# Editing a nanobody against a Paracoccaceae DUF995 domain-containing protein

The target, a DUF995 domain-containing protein from Paracoccaceae: MRISFLAFLLTAATLAAAEETPVSTETFRAYAEGWTLYFEEDGEPFGAEAFRRDGTVTWKPEGGPCIDGVWGGDETGRICFLYPEAMACWRITRDGDGKIARMEDGSLEIRIVGRDRRPLVCGDEPAI

The starting nanobody, numbered sequentially along its chain: QVQLQESGGGSVQPGGSLTLSCAASGYSISNFLFGWFRQAPGKENEGVAAINFDGNGTTYADSVKGRFTISRDNAKDTVYLRMNSLKPEDTAIYYCASIATVATPADPSGYWGQGTQVTVSS

Co-folded model of the target and the binder:
């Protein structure tokens, strides 16, 4: 009984690069103003942010207290947030049906996974 | 090069008032978010107020709401913190900080002033 094994040639598969496209400040403002946006990091809930039309925001990290801040963006698509306790700038890209926010210092990547018109609930924040 | 310079600090009695100024040089502030931060002896840095670049949006720490007002004058490239009803716990070095909405090289945390001392004591 003879068993013949065909050698499989390993061909270099061309990997189609995941196509991310930049989201402009104007596009992001139209998406976010008047909405609450929900975020995940690595598929886990990260927090939610309510955007108001006057350029104020409220951030509620998962399991944490609400934090009020301001936001703005420039003509290059740089989206910045200033809270009394922190400040950071982000770049937003579209990845298929989702959006990715990357902090400009490289420290954090989160995904915008949805939005709604509901206000944030801030009554379950820690006492400290 | 962007530079921020605070002024207007000093000593006051409890219940007194001060107005801090933050003058920017090196570029127009019209695309900048601004915040005031403070550090009391032995404590971590604490944000007290923030303002968006058109001046419509402001936020405050709970400890200063109703007493402090942040404002900006883009024509003068200056941001202000008006502090009323000052308390001993407001004693700190006050810093202004900004984060440019225009891309600038390599400053991931924004620009900071040198600080101005505010002392509230009887």
């Amino acid at each position: 009984m003879r068993i013949s094994f065909l050698a499989f040639l390993l061909t270099a598969a061309t990997l189609a690069a995941a196509e991310e496209t930049p989201v402009s400040t104007e596009t992001f403002r139209a998406y976010a103003e008047g909405w609450t946006l929900y975020f995940e990091e690595d598929g886990e809930p990260f927090g939610a942010e309510a955007f108001r039309r006057d350029g104020t925001v409220t951030w509620k990290p998962e399991g944490g207290p609400c934090i009020d801040g301001v936001w703005g963006g420039d003509e290059t698509g740089r989206i910045c947030f200033l809270y009394p306790e922190a400040m950071a700038c982000w770049r937003i890209t579209r990845d298929g049906d989702g959006k990715i926010a990357r902090m400009e210092d490289g420290s954090l990547e989160i995904r915008i996974v949805g939005r709604d018109r509901r206000p944030l609930v801030c009554g379950d924040e820690p006492a400290i | 090069q962007v530079q921020l310079q605070e002024s207007g600090g000093g000593s006051v009695q409890p219940g007194g008032s001060l107005t801090l100024s933050c003058a920017a040089s090196g570029y127009s502030i019209s695309n900048f978010l601004f915040g005031w931060f403070r550090q009391a002896p032995g404590k971590e840095n604490e944000g007290v107020a923030a303002i968006n670049f058109d001046g419509n949006g402001t936020t405050y720490a709970d400890s200063v709401k109703g007493r402090f007002t942040i404002s900006r004058d883009n024509a003068k490239d200056t941001v202000y913190l008006r502090m009323n009803s000052l308390k001993p716990e407001d004693t700190a070095i006050y810093y202004c900080a900004s984060i440019a909405t225009v891309a600038t090289p390599a400053d991931p945390s924004g620009y900071w002033g040198q600080g101005t001392q505010v002392t509230v004591s009887s």

Every structure here, and every gain, loss or tie, is a computed estimate rather than a measurement.

## Pro108→Gly

What happens when binder Pro108, in CDR3, becomes glycine?

Prediction: The variant scores above the starting design and becomes the incumbent. Proline rests against target Asp105, whereas glycine only grazes target Met87, and binder Val102 loses a backbone hydrogen bond to target Arg78. These losses don't explain the gain, though a more flexible loop may settle more comfortably.

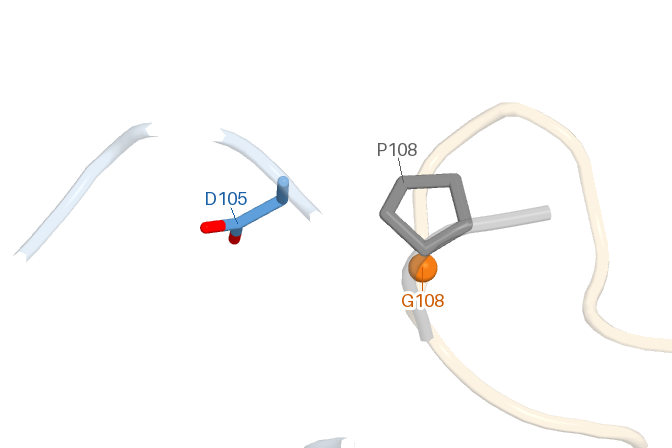
Pro108→Gly beside target Asp105, with the old side chain gray, the new one orange and target residues blue. These views use one predicted model apiece and draw its polar contacts as dashes; the text goes by what most predictions agree on, which may be fewer bonds.

## Phe34→Leu

How does a smaller hydrophobic residue fare at position 34 of CDR1?

Prediction: It is expected to hurt badly, so the incumbent stays. Either residue only brushes target Leu82, but packing disappears elsewhere: binder Phe37 from target Pro84, binder Ile99 from target Ala88, and binder Thr101 from target Gly73. The ring may support the nanobody's binding surface from within.

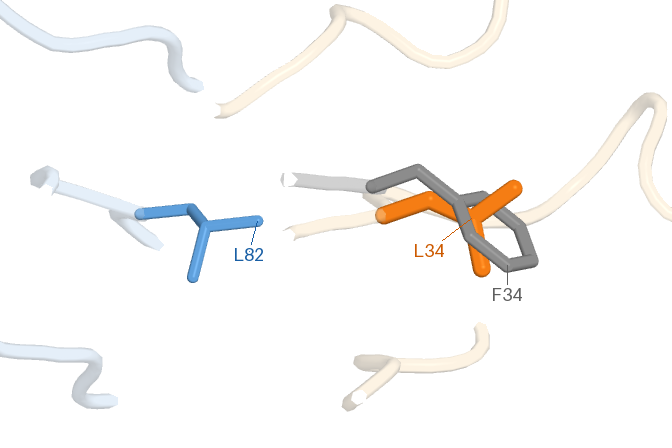
Phe34→Leu near target Leu82.

## Leu33→Gln

What if Leu33, in CDR1, turns polar?

Prediction: This variant scores far below the incumbent and is dropped. Leucine sits against target Val70, Trp71, Cys80, Phe81 and Leu82; with glutamine, the binder cannot be placed reliably. An amide is probably ill-suited to this hydrophobic patch, which offers little to replace its hydrogen bonds with water.

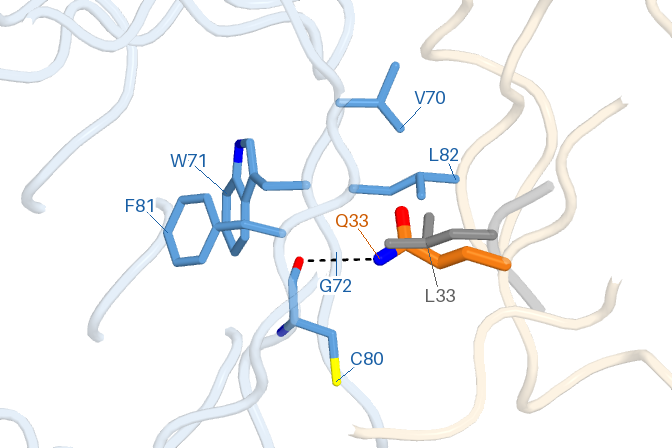
Leu33→Gln amid target Val70, Trp71, Cys80, Phe81 and Leu82.

## Asn52→Thr/Thr101→Val

What comes of pairing threonine at 52 in CDR2 with valine at 101 in CDR3?

Prediction: The pair scores about level with the incumbent and is not kept. Thr52 gives up asparagine's hydrogen bond to the backbone of target Asp54, keeps target Val70 and adds packing on target Gly55. Val101, shaped much like threonine, preserves the contacts with target Gly73, Asp74 and Cys80 and the backbone bond to target Arg78. Binder Ala97 also reaches target Met87. The tie could hide opposing effects.

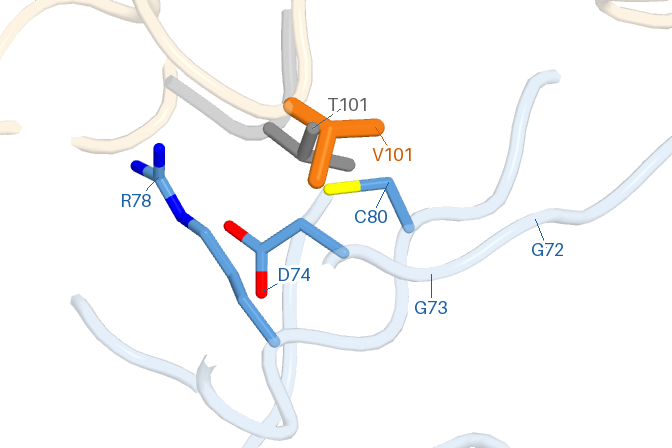
Thr101→Val beside target Gly73, Asp74, Arg78 and Cys80.

## Asn56→Leu

What does leucine do in place of CDR2's Asn56?

Prediction: It makes little difference, and asparagine remains. Both side chains make only glancing contact with target Asp54, suggesting a position at the interface's rim. Binder Thr101 gains a hydrogen bond to target Asp74 but loses its packing on target Gly73.

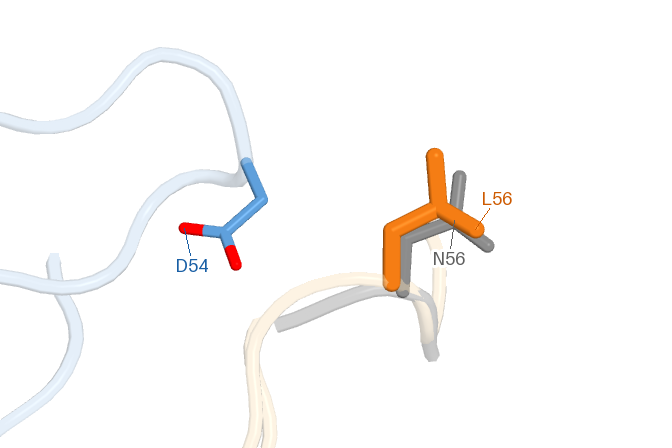
Asn56→Leu near target Asp54.

## Gly57→Leu

How does the design respond to leucine at Gly57 in CDR2?

Prediction: The edit is expected to hurt severely and is discarded. Glycine's backbone forms a hydrogen bond with that of target Asp54, while the leucine variant has no dependable binding pose. So close an approach may leave no room for a side chain.

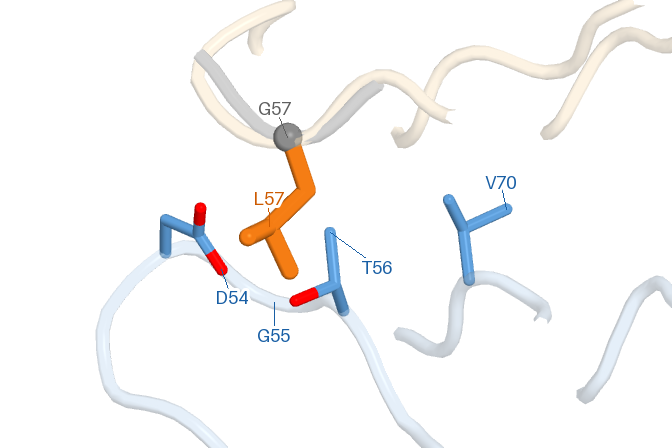
Gly57→Leu, laid onto the earlier design's pose, with target Asp54, Gly55, Thr56 and Val70.

## Gly57→Arg/Thr104→Met

What about arginine at 57, together with methionine at 104 in CDR3?

Prediction: The combination scores well below the incumbent, which stands. Before the edits, Gly57 bonds to the backbone of target Asp54, and Thr104 skims target Arg78 and Cys89. Afterwards, the binder's placement is uncertain. Given the leucine result, losing glycine could be enough, but methionine's share is unknown.

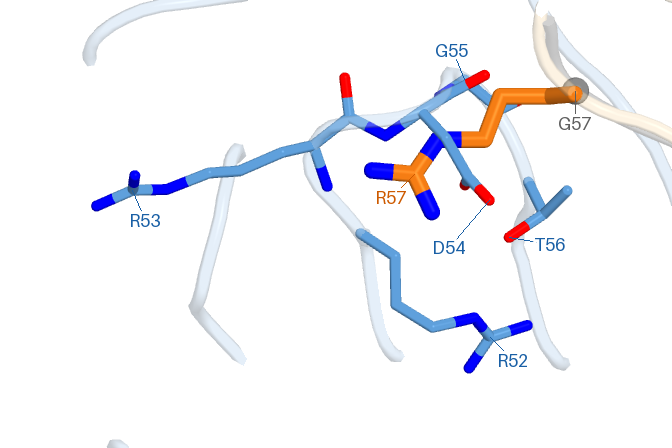
Gly57→Arg, laid onto the earlier design's pose, with target Arg53, Asp54, Gly55 and Thr56.

## Asn56→Gly/Ala100→Ser

Where do glycine at 56 in CDR2 and serine at 100 in CDR3 leave the design?

Prediction: It scores far above the incumbent, and both edits are carried forward. Gly56 grazes target Asp54 as asparagine did. Ser100 keeps alanine's light touch on target Cys80 and extends it to Cys89, while binder Thr101 now packs against target Arg78. Such small shifts hardly explain so large a gain, and neither edit can be credited alone.

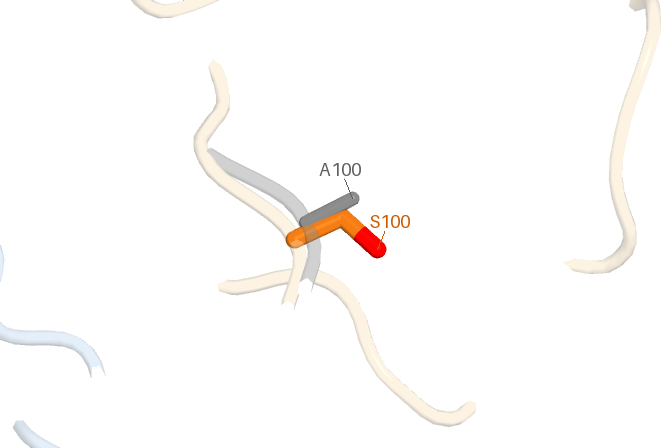
Ala100→Ser, with no target residue close enough to be drawn.

## Asn52→Thr

What does threonine at 52 do by itself in the new incumbent?

Prediction: Here it is expected to help, and it is adopted. It again trades the hydrogen bond to target Asp54 for packing on target Gly55, while retaining Val70. Binder Thr104 also gains a backbone hydrogen bond to target Arg78. A compact, branched side chain seems to suit this spot. The earlier tie may reflect either Val101 or the different residues at 56 and 100.

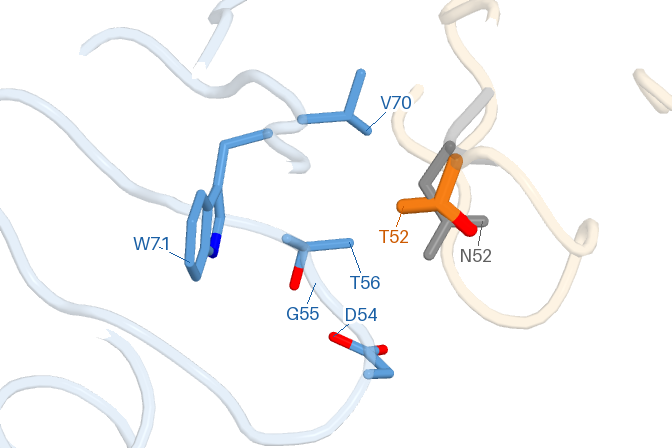
Asn52→Thr among target Asp54, Gly55, Thr56, Val70 and Trp71.

## Thr52→Ile

What if that CDR2 threonine grows into isoleucine?

Prediction: The variant scores far lower, so threonine stays. Isoleucine leaves target Gly55 and Val70 and only brushes target Trp71 and Gly72. Binder Thr104 gains a hydrogen bond to target Arg78, but binder Ile99 loses target Ala88, and binder Thr101 loses target Gly73 and Cys80. Extra bulk, or the missing polar group, appears to shift the whole binder.

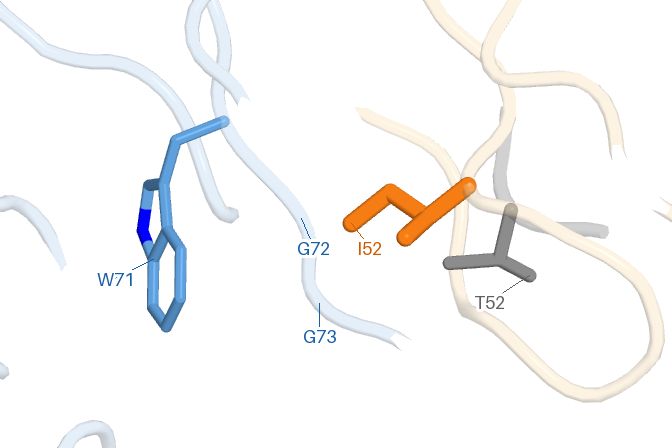
Thr52→Ile, with the old binder laid onto the new pose, near target Trp71, Gly72 and Gly73.

## Pro105→Trp

How does tryptophan compare with Pro105 in CDR3?

Prediction: It is expected to hurt considerably and is set aside. Proline lightly touches target Arg78, whereas tryptophan lies against target Met87. Meanwhile, binder Thr59, Ile99 and Thr101 lose packing on target Thr56, Leu82 and Gly73, respectively. The new hydrophobic contact seems to come at the expense of the wider fit.

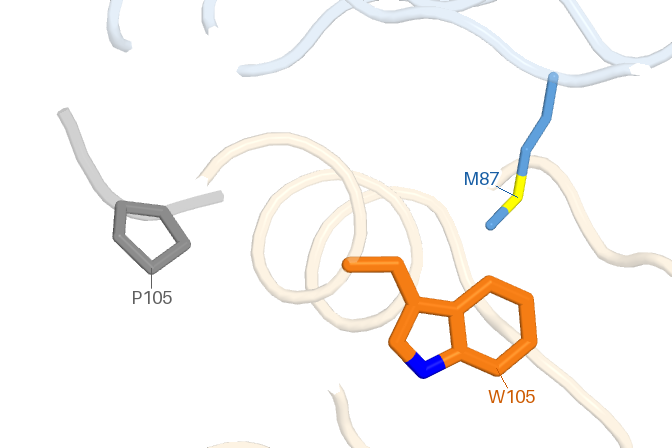
Pro105→Trp, with the old binder laid onto the new pose, beside target Met87.

## Gly57→Ser

What happens with a side chain as small as serine at position 57?

Prediction: This too scores far below the incumbent, and glycine is retained. The pose that joined binder Gly57 to the backbone of target Asp54 gives way to an unreliable one. Either space is very tight, or CDR2 needs a backbone bend that only glycine adopts easily.

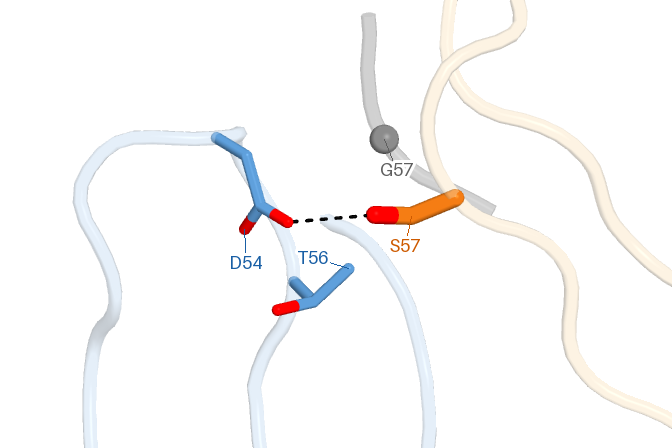
Gly57→Ser near target Asp54 and Thr56.

## Ser100→Ala/Thr101→Tyr

What follows from restoring alanine at 100 and placing tyrosine at 101 in CDR3?

Prediction: Together they are expected to hurt a great deal, and neither is kept. Ala100 loses serine's faint contacts with target Cys80 and Cys89. Tyr101 reaches target Gly72 and keeps the backbone bond to target Arg78, but stops packing against that arginine. Binder Ala50 and Ala97 gain packing, while binder Ile99 loses target Leu82 and binder Thr104 loses its bond to target Arg78. Either edit could be unsettling the loop.

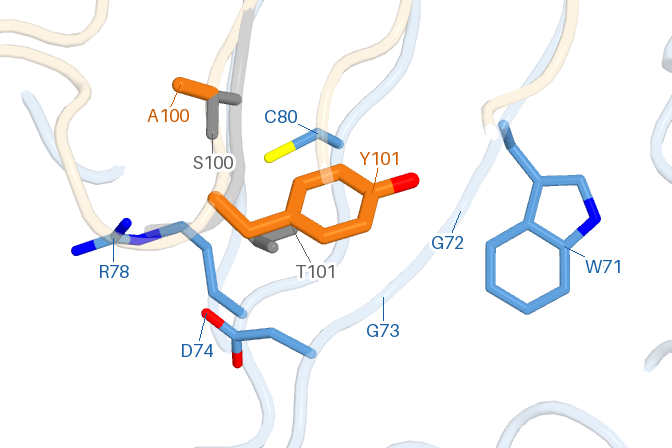
Ser100→Ala/Thr101→Tyr, with target Gly72, Gly73, Asp74, Arg78 and Cys80.

## Ile99→Trp

What does a large aromatic ring do at Ile99 in CDR3?

Prediction: The variant scores much lower, leaving the incumbent in place. Isoleucine nestles among target Cys80, Leu82, Met87, Ala88 and Cys89, of which tryptophan keeps only Leu82 and Met87. Binder Ala50 slides from target Val70 to Leu82, and binder Leu33 and Phe37 lose target Phe81 and Pro84, respectively. The ring is probably too big to sit as closely.

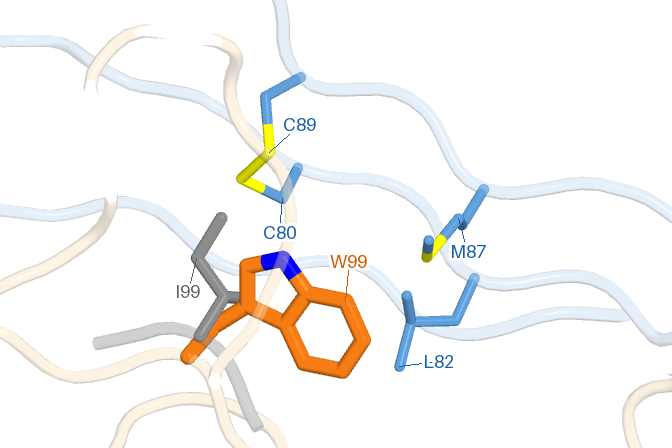
Ile99→Trp, with the old binder laid onto the new pose, by target Cys80, Leu82, Met87 and Cys89.

## Gly35→Asn/Thr52→His

How do asparagine at 35 in CDR1 and histidine at 52 in CDR2 fare together?

Prediction: They score far below the incumbent and are dropped. Gly35 grazes target Leu82 and Thr52 packs on target Gly55 and Val70, but the variant yields no trustworthy pose. Both edits add polar bulk near hydrophobic target residues, so either might be responsible.

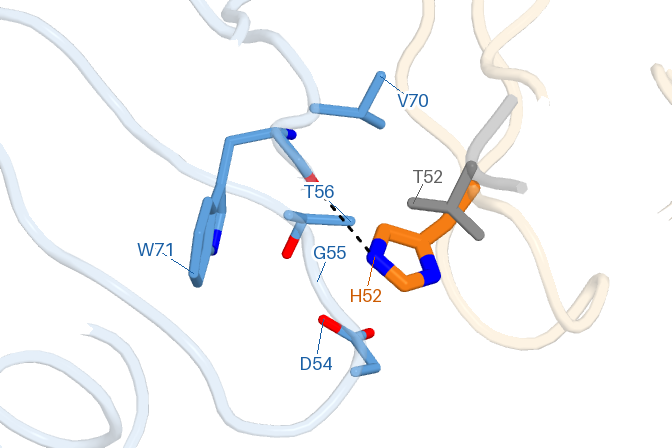
Thr52→His with target Asp54, Gly55, Thr56, Val70 and Trp71.

## Gly56→Arg

What is the effect of arginine at position 56 of CDR2?

Prediction: It scores about even with the incumbent, so Gly56 stays. Glycine only skims target Asp54, while arginine hydrogen-bonds to the backbone of target Arg53. A bond at the rim may add little because water competes for it.

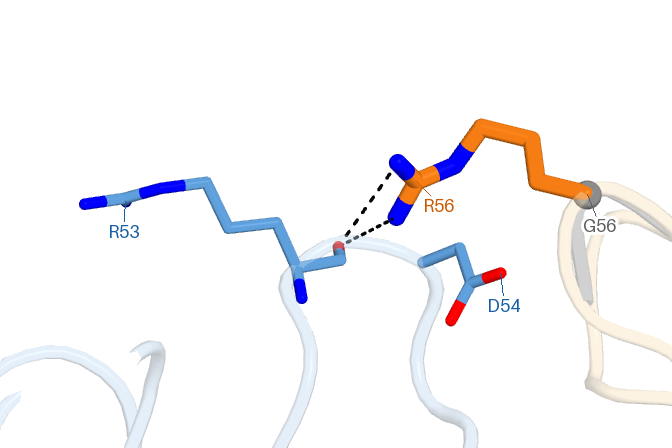
Gly56→Arg near target Arg53 and Asp54.

## The final design

The best design carries Asn52→Thr/Asn56→Gly/Ala100→Ser/Pro108→Gly. It scores far above the start, and its interface is predicted with confidence.

Its sequence: QVQLQESGGGSVQPGGSLTLSCAASGYSISNFLFGWFRQAPGKENEGVAAITFDGGGTTYADSVKGRFTISRDNAKDTVYLRMNSLKPEDTAIYYCASISTVATPADGSGYWGQGTQVTVSS

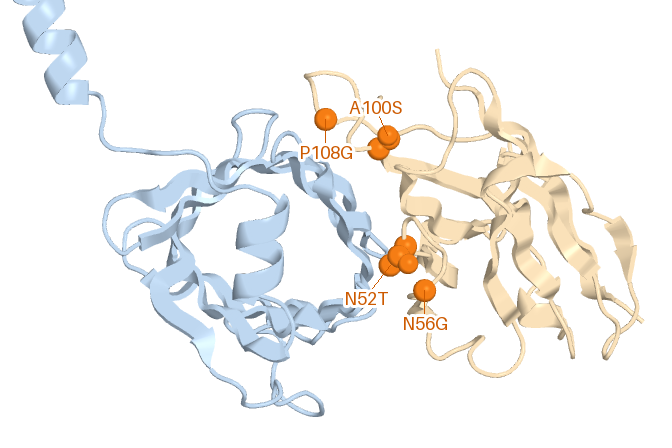
The final complex, with the target pale blue, the binder pale orange and side chains that differ from the start as orange spheres.

## What this target wants from a binder

The predictions favor medium-sized hydrophobic side chains on the target's strands: binder Leu33 against target Val70, Trp71 and Cys80 through Leu82, and binder Ile99 against target Cys80, Leu82 and Met87 through Cys89. Binder Phe37 and Trp112 add framework packing on target Pro84 and Met87, respectively, and binder Phe34 appears to provide support.

In CDR2, they favor glycine at 57, bonded backbone to backbone with target Asp54, and compact threonine at 52, against target Gly55 and Val70. Position 56 appears tolerant. In CDR3, binder Thr101 and Thr104 hold target Arg78 through backbone hydrogen bonds, and glycine is preferred to proline at 108. Ser100 belongs to the best design, though its gain was seen only alongside Gly56.

The predictions argue against polar glutamine at binder position 33, leucine at 34, isoleucine at 52, any side chain at 57, and tryptophan at 99 or 105. Overall, they favor a close fit over added bulk.